# Minibinder variants against bacterial acyl carrier protein

Target, bacterial acyl carrier protein: MNSIQNDVRNFVAENFLFGEDPASLHNDDSFLETGIIDSTGVLELVAFIEDHYDVAVDDDELVPENLDSIDRLITFIESKLKELA

Starting minibinder: NPDVRALVALFDEFKRLIAEAHARGDNRGARRVVAQYRGRLDRALARAVRSLAGTDDEESKRTVTDIFWELVRIRRPVRRAP

This is the structural model for those sequences.
Amino acid sequence: MNSIQNDVRNFVAENFLFGEDPASLHNDDSFLETGIIDSTGVLELVAFIEDHYDVAVDDDELVPENLDSIDRLITFIESKLKELA
Amino acid sequence: NPDVRALVALFDEFKRLIAEAHARGDNRGARRVVAQYRGRLDRALARAVRSLAGTDDEESKRTVTDIFWELVRIRRPVRRAP
């Protein structure tokens, strides 16, 4: 249903889950607390979002409320895309 | 928690060296500090996160979270307007 969820889950699985079952990653799991993404990985994720959705992510948006789980990413990306509409 | 203490000390040292480089106008020196500390900071962060797993130490968890996200912002290249 949500293509943003598919895009984000696929990117995370391909780049950070190496050999782990993608279904084991729940949408509300914290990236920091699970340890699947480090600070460099967050920057790769942000670059993906900017390139794939043609949006800009400002430095003050680099906060856990926007980026620390699949659910937060979906909400954040949706809000950025609304700004373009 | 000694892992959180070690992370805090390392991160403070890192930020101090960055600030000192910028204060003398040494942008190359600042980039060198970022590169030199990357692995150490990543390992110290991972260790602290692992040490706090399953604990109720919310103050330390907030400290580690704050450091992680500040580090993301420090490592980010020059900001661009869309």

All structures and binding outcomes here were predicted by computation, and none was measured.

## The surface around target Ser39 and Leu62

The first mutant changed binder leucine 71 to methionine and valine 72 to arginine. It ranked far lower than the starting design, which remained the baseline. Leu71 had rested against target Ser39, and Val72 against target Ser39, Val42, Leu43 and Leu62. The mutant could not be placed reliably. A long, charged arginine probably suited that largely nonpolar patch poorly, although the swaps were not tested separately.

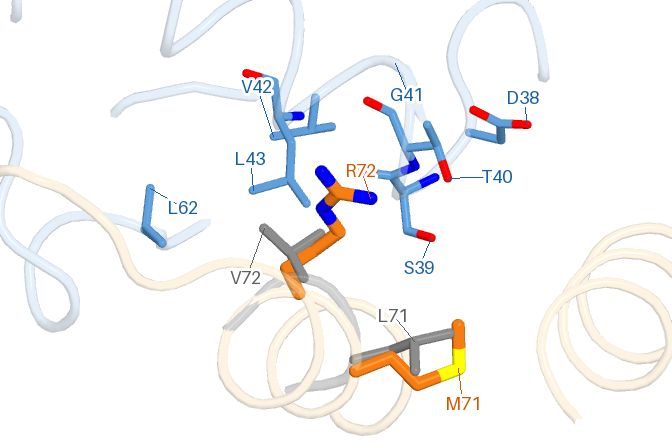
Valine 72 to arginine and leucine 71 to methionine, overlaid on the baseline pose, with old side chains gray, new ones orange and target residues, including Ser39, Val42 and Leu62, blue. Only one of the repeated predictions is pictured each time, with dashes for its possible hydrogen bonds; the text counts only contacts that most of the models share.

Swapping binder aspartate 42 to serine and phenylalanine 68 to leucine gave a large predicted loss. Asp42, on helix 2, had sat near the like charge of target Asp38, while Phe68, on helix 3, covered target Leu32, Asp38, Ser39 and Val42. No dependable complex emerged, so any relief of repulsion may have been outweighed by losing the broad aromatic ring.

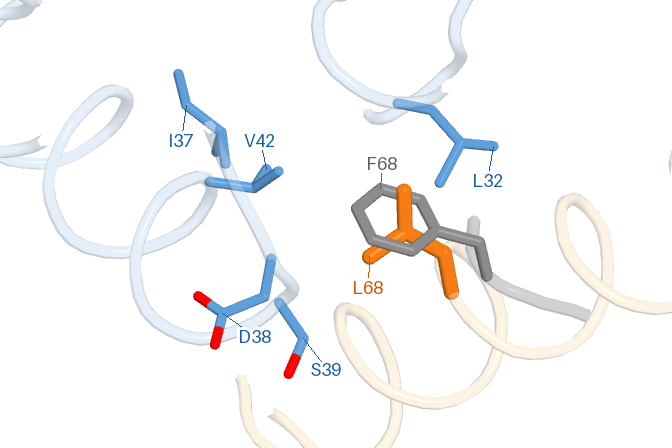
Phenylalanine 68 to leucine, beside target Leu32, Asp38, Ser39 and Val42.

Binder tryptophan 69 to valine, with arginine 73 to lysine, was strongly disfavored by the calculation. Trp69 had spanned target Val42, Leu62, Val63, Pro64, Leu67 and Asp68, and Arg73 had hydrogen-bonded to the backbone of target Leu62. The new binding geometry was uncertain, but valine was presumably too small to cover the same surface.

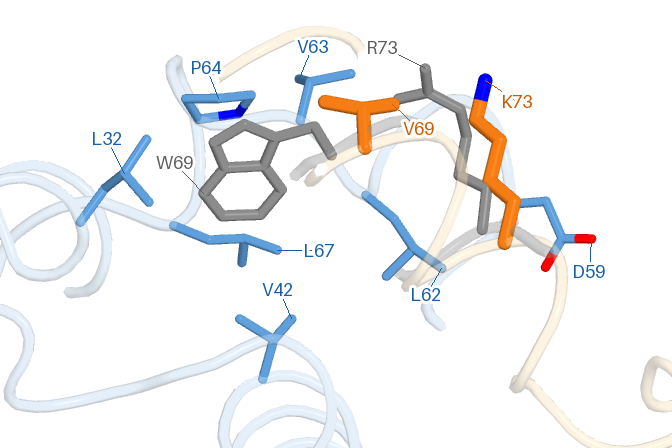
Tryptophan 69 to valine and arginine 73 to lysine, near target Val42, Leu62 and Pro64.

With binder arginine 76 changed to histidine and arginine 79 to leucine, predicted affinity was about the same, and the baseline stayed. His76 kept Arg76's packing against target Leu43 and Leu62, but a hydrogen bond to target Asp59 replaced the salt bridges to Glu50 and Asp59 and the bond to Val57's backbone. Position 79 was peripheral before and after. Binder Arg80 picked up a salt bridge to target Glu50, which may have compensated.

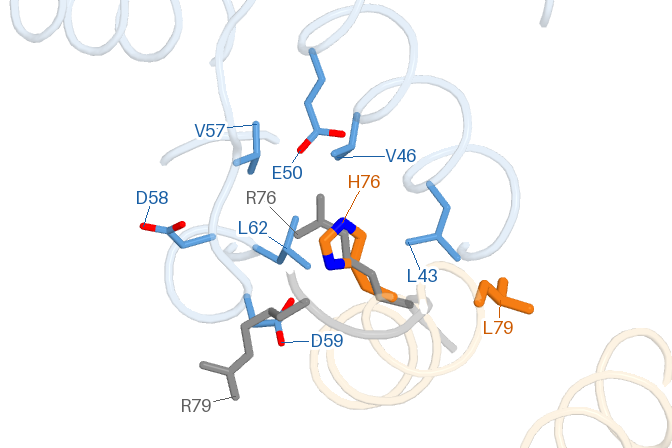
Arginine 76 to histidine and arginine 79 to leucine, with target Leu43, Glu50 and Asp59.

## Binder helix 2 and the adjoining face of helix 3

The mutant carrying binder arginine 38 to glutamate and aspartate 56 to glycine ranked higher and became the baseline. Arg38, on helix 2, had only grazed target Thr40, and neither Glu38 nor either residue at loop position 56 held a lasting contact. Binder Asp42 gained a hydrogen bond to the backbone of target Ser39. The benefit may have been indirect, since the swapped residues' own contacts did not explain it.

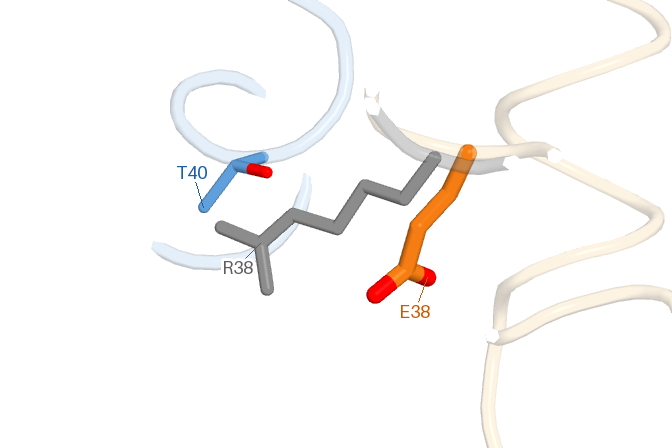
Arginine 38 to glutamate, near target Thr40.

Predicted affinity was much lower after changing binder tryptophan 69 to methionine and arginine 73 to tryptophan. The model found no trustworthy arrangement for the pair of proteins. Methionine is nonpolar but lacks the flat ring that lay across target Leu62 through Pro64, and a rigid tryptophan at 73 may have been unable to reproduce arginine's backbone hydrogen bond.

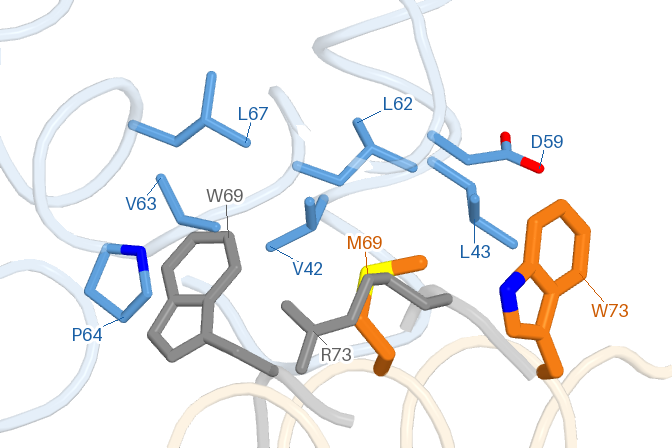
Tryptophan 69 to methionine and arginine 73 to tryptophan, by target Asp59, Leu62 and Pro64.

Binder valine 49 to tryptophan and phenylalanine 68 to asparagine together ranked far lower. On helix 2, Trp49 met target Leu32 and Glu33 just as valine had. Asn68 retained target Leu32 but no longer reached Asp38, Ser39 or Val42, suggesting that a small polar amide could not fill the ring's place.

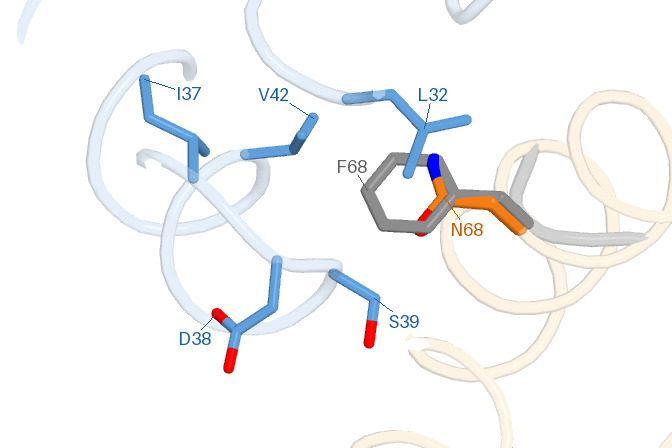
Phenylalanine 68 to asparagine, with target Leu32, Asp38, Ser39 and Val42.

Changing binder aspartate 42 to glycine and leucine 71 to proline brought a steep predicted loss. Both original residues had engaged target Ser39, Asp42 through hydrogen bonds and Leu71 through packing, and the mutant's placement was unreliable. Glycine and proline both tend to destabilize helices, so the swaps may have disturbed the scaffold as well.

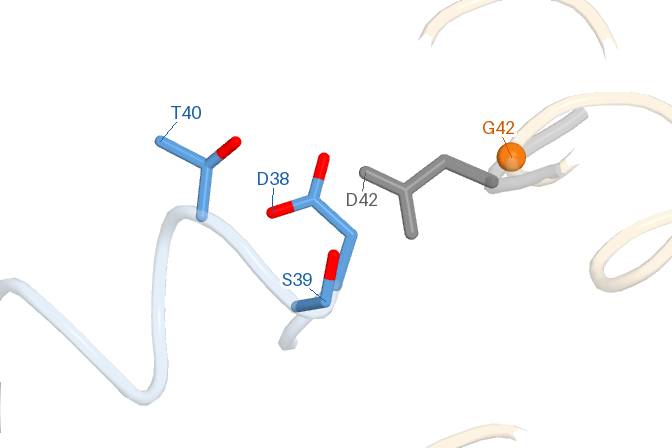
Aspartate 42 to glycine, superimposed on the baseline pose beside target Asp38, Ser39 and Thr40.

The calculation heavily disfavored binder aspartate 42 to glutamate combined with arginine 73 to aspartate. Glu42 preserved the hydrogen bonds to target Ser39 and stayed close to target Asp38. Asp73 gave up arginine's hold on target Leu62 and put a negative charge beside target Asp59, which seemed the likelier source of the loss.

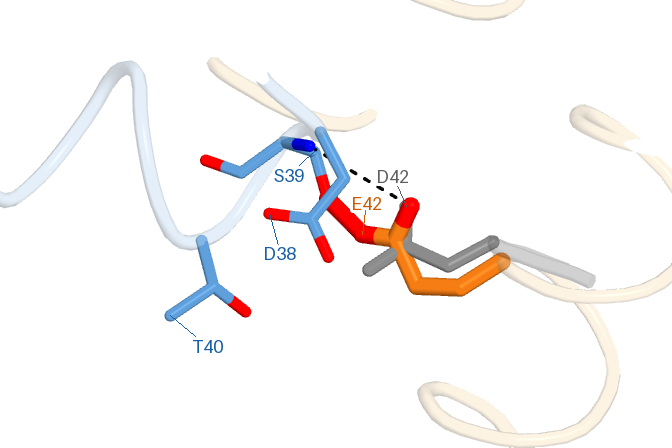
Aspartate 42 to glutamate, facing target Asp38, Ser39 and Thr40.

## From target Pro64 across to Thr40

Binder tryptophan 69 and arginine 75 were each swapped to glutamine, and the mutant ranked much lower. Gln69 reached only Val63 and Pro64 of the target surface that tryptophan had covered. Gln75 still bonded to target Ser39 and touched Leu43, but lost Thr40. New hydrogen bonds from binder Arg73 to the backbone of target Asp59 and Asp60 apparently could not offset the reduced coverage.

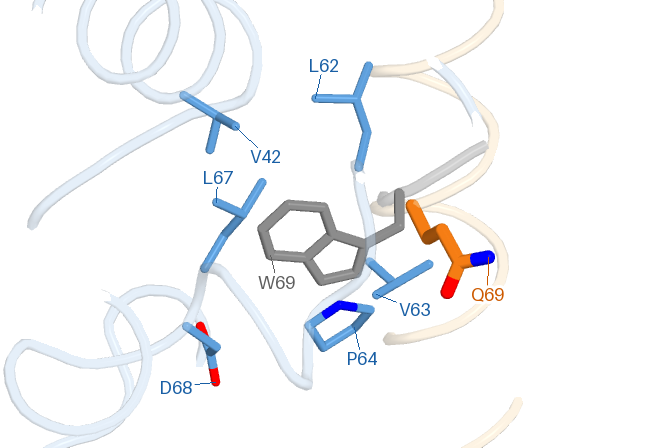
Tryptophan 69 to glutamine, against target Leu62, Val63, Pro64 and Leu67.

Binder aspartate 42 to asparagine plus arginine 75 to lysine left the ranking essentially unchanged, and neither was kept. Asn42 removed the like-charge pairing with target Asp38 and still bonded to Ser39, though no longer to its backbone. Lys75 maintained arginine's hydrogen bonds to target Ser39 and Thr40. Small gains and losses may have cancelled.

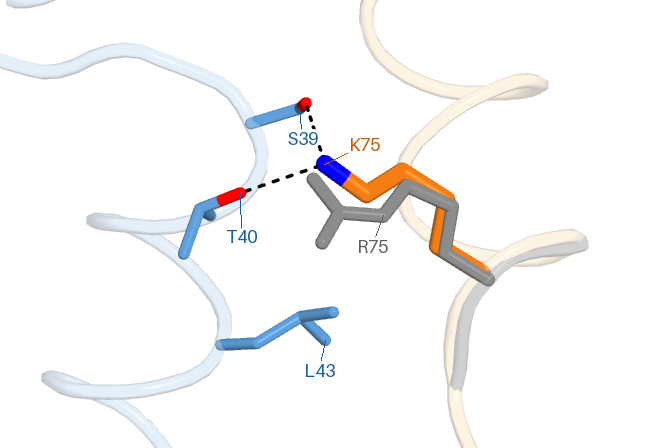
Arginine 75 to lysine, alongside target Ser39, Thr40 and Leu43.

For binder valine 49 to arginine with valine 72 to alanine, predicted affinity was far lower. Arg49 stayed against target Leu32 and bonded to the backbone of Glu33. Ala72 kept target Val42 but lost Ser39 and Leu62, and binder Asp42 and Arg76 also shed contacts. Alanine may have left the middle of the interface underfilled.

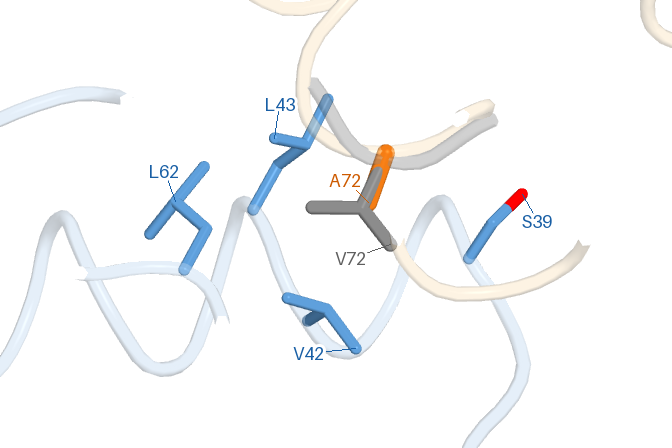
Valine 72 to alanine, among target Ser39, Val42, Leu43 and Leu62.

Swapping both binder aspartate 42 and arginine 73 to glutamate produced a large predicted loss. Glu42 again held the bonds to target Ser39, whereas Glu73 merely brushed target Asp59 and Leu62 and made no backbone bond. A carboxylate cannot donate hydrogen bonds as arginine does. Still, both acidic replacements at 73 came with Glu42, so their effect was never isolated.

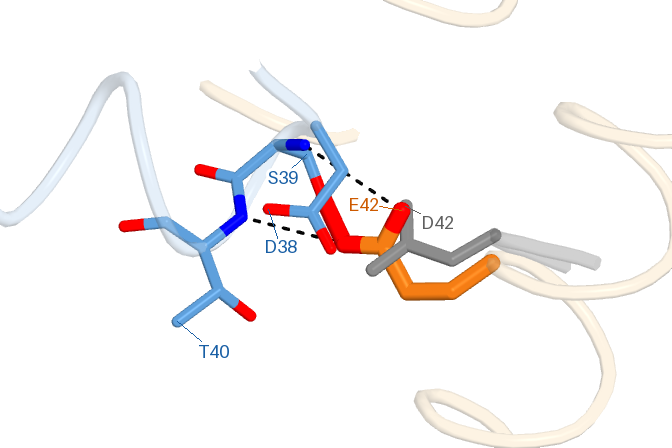
Aspartate 42 to glutamate, next to target Asp38, Ser39 and Thr40.

Binder tryptophan 69 to isoleucine and arginine 76 to glutamate were, as a pair, sharply disfavored. No reliable bound structure was obtained. Isoleucine offered less surface to the region around target Pro64, and Glu76 would be expected to repel target Glu50 and Asp59, arginine's former salt-bridge partners.

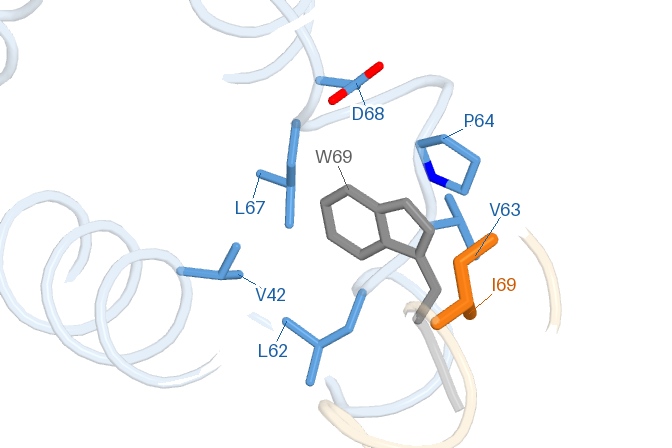
Tryptophan 69 to isoleucine, overlaid on the baseline pose near target Val42, Leu62 and Pro64.

The mutant with binder valine 49 to tryptophan and tryptophan 69 to serine ranked far below the baseline. Trp49 found no partners beyond target Leu32 and Glu33. Ser69 made only glancing contact with target Leu62, Val63 and Pro64, and binder Arg73 lost its backbone bond to Leu62. A large ring on helix 2 apparently could not substitute for the one removed from helix 3.

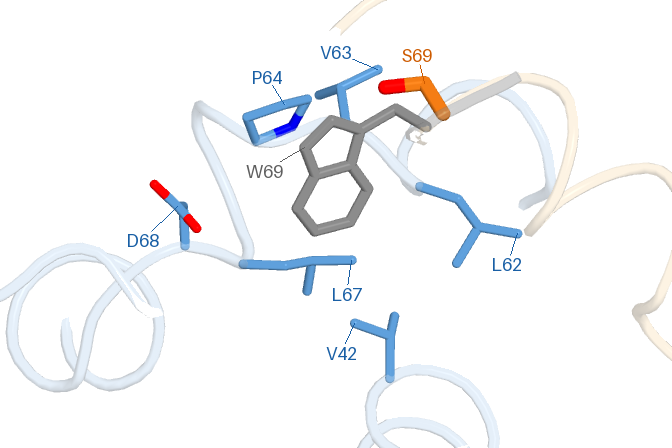
Tryptophan 69 to serine, opposite target Leu62, Val63 and Pro64.

## The surface around target Leu43 and Asp59

Changing binder leucine 45 to isoleucine and arginine 75 to leucine gave a predicted gain, and both swaps entered the baseline. Ile45 lightly touched target Leu32, where Leu45 had made no persistent contact. Leu75 gave up the hydrogen bonds to target Ser39 and Thr40 and only skimmed Ser39 and Leu43. Meanwhile, binder Glu38 bonded to target Thr40, and binder Arg79 settled against target Leu43. Removing Arg75 may have made room for these neighbors, though neither swap could be credited alone.

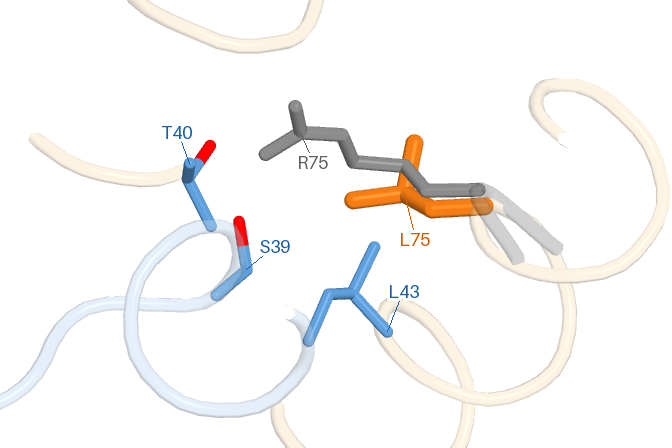
Arginine 75 to leucine, with target Ser39, Thr40 and Leu43.

Binder arginine 73 to histidine with arginine 76 to lysine ranked far lower than this new baseline. His73 bonded to the backbone of target Asp59 as well as Leu62. Lys76 kept most of arginine's contacts but lost the salt bridge to target Glu50, and binder Val72 slipped off target Leu62. Unlike in the His76 mutant, no other residue picked up Glu50, which may explain part of the drop.

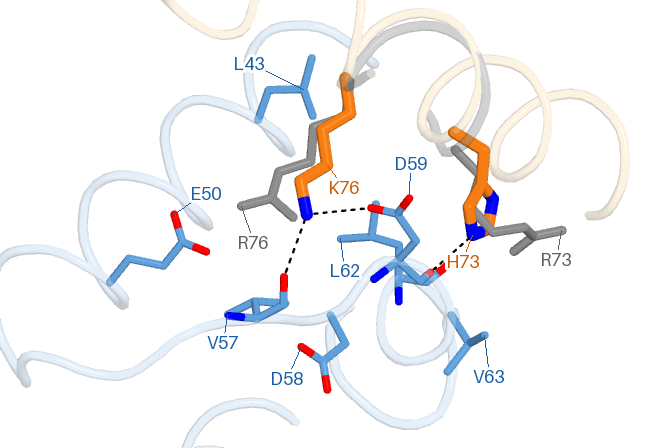
Arginine 76 to lysine and arginine 73 to histidine, near target Glu50, Asp59 and Leu62.

After binder valine 72 was swapped to phenylalanine and proline 77 to valine, predicted affinity was much lower. Phe72 added target Leu43 and Val46 but left Ser39, and binder Trp69 lost target Leu62. Val77 lacked even proline's faint contact with target Asp59. The bulky ring may have crowded Trp69, although the contacts did not clearly account for so large a loss.

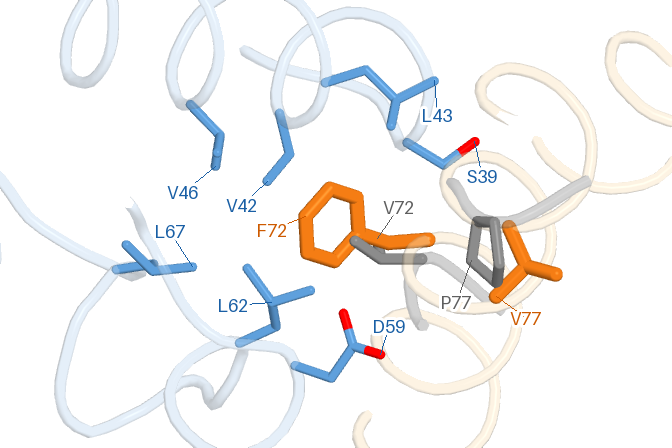
Valine 72 to phenylalanine and proline 77 to valine, by target Val42, Leu43, Val46 and Leu62.

## The whole interface

The best design carried binder arginine 38 to glutamate, leucine 45 to isoleucine, aspartate 56 to glycine and arginine 75 to leucine. It ranked far higher than the start, and its interface was modelled with confidence.

Final minibinder: NPDVRALVALFDEFKRLIAEAHARGDNRGARRVVAQYEGRLDRAIARAVRSLAGTGDEESKRTVTDIFWELVRILRPVRRAP

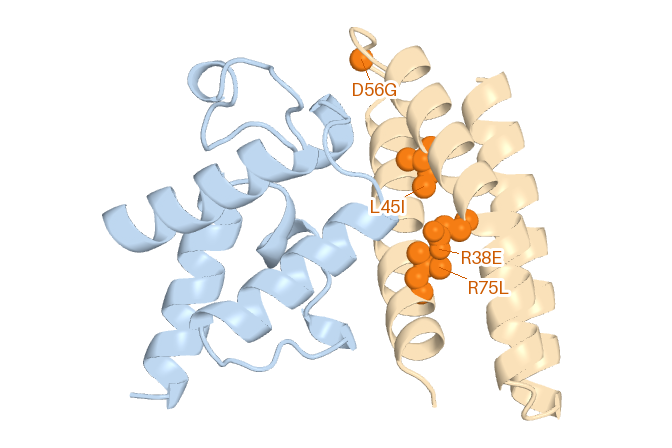
The final complex, with the target pale blue, the binder pale orange and side chains that differ from the start as orange spheres.

The predictions favored a binder whose helix 3 laid nonpolar side chains across target Leu32, Val42 and Leu62 through Pro64. That meant phenylalanine at 68, tryptophan at 69 and a medium-sized valine at 72. Beside this core, they favored arginine at 73 to bond to the target's Leu62 backbone, and arginine at 76 to pair with target Glu50 and Asp59, although histidine was tolerated there when binder Arg80 reached Glu50.

Around target Ser39 and Thr40, the calculation accepted aspartate or asparagine at binder position 42 and did not require a positive charge at 75. The predicted gains came from swaps outside the core. Because all swaps came in pairs, advice on single positions remains an inference, but the predictions argued against removing the rings at 68 and 69, shrinking or enlarging 72, placing acids at 73 or 76, and putting glycine at 42 or proline at 71 within the contacting helices.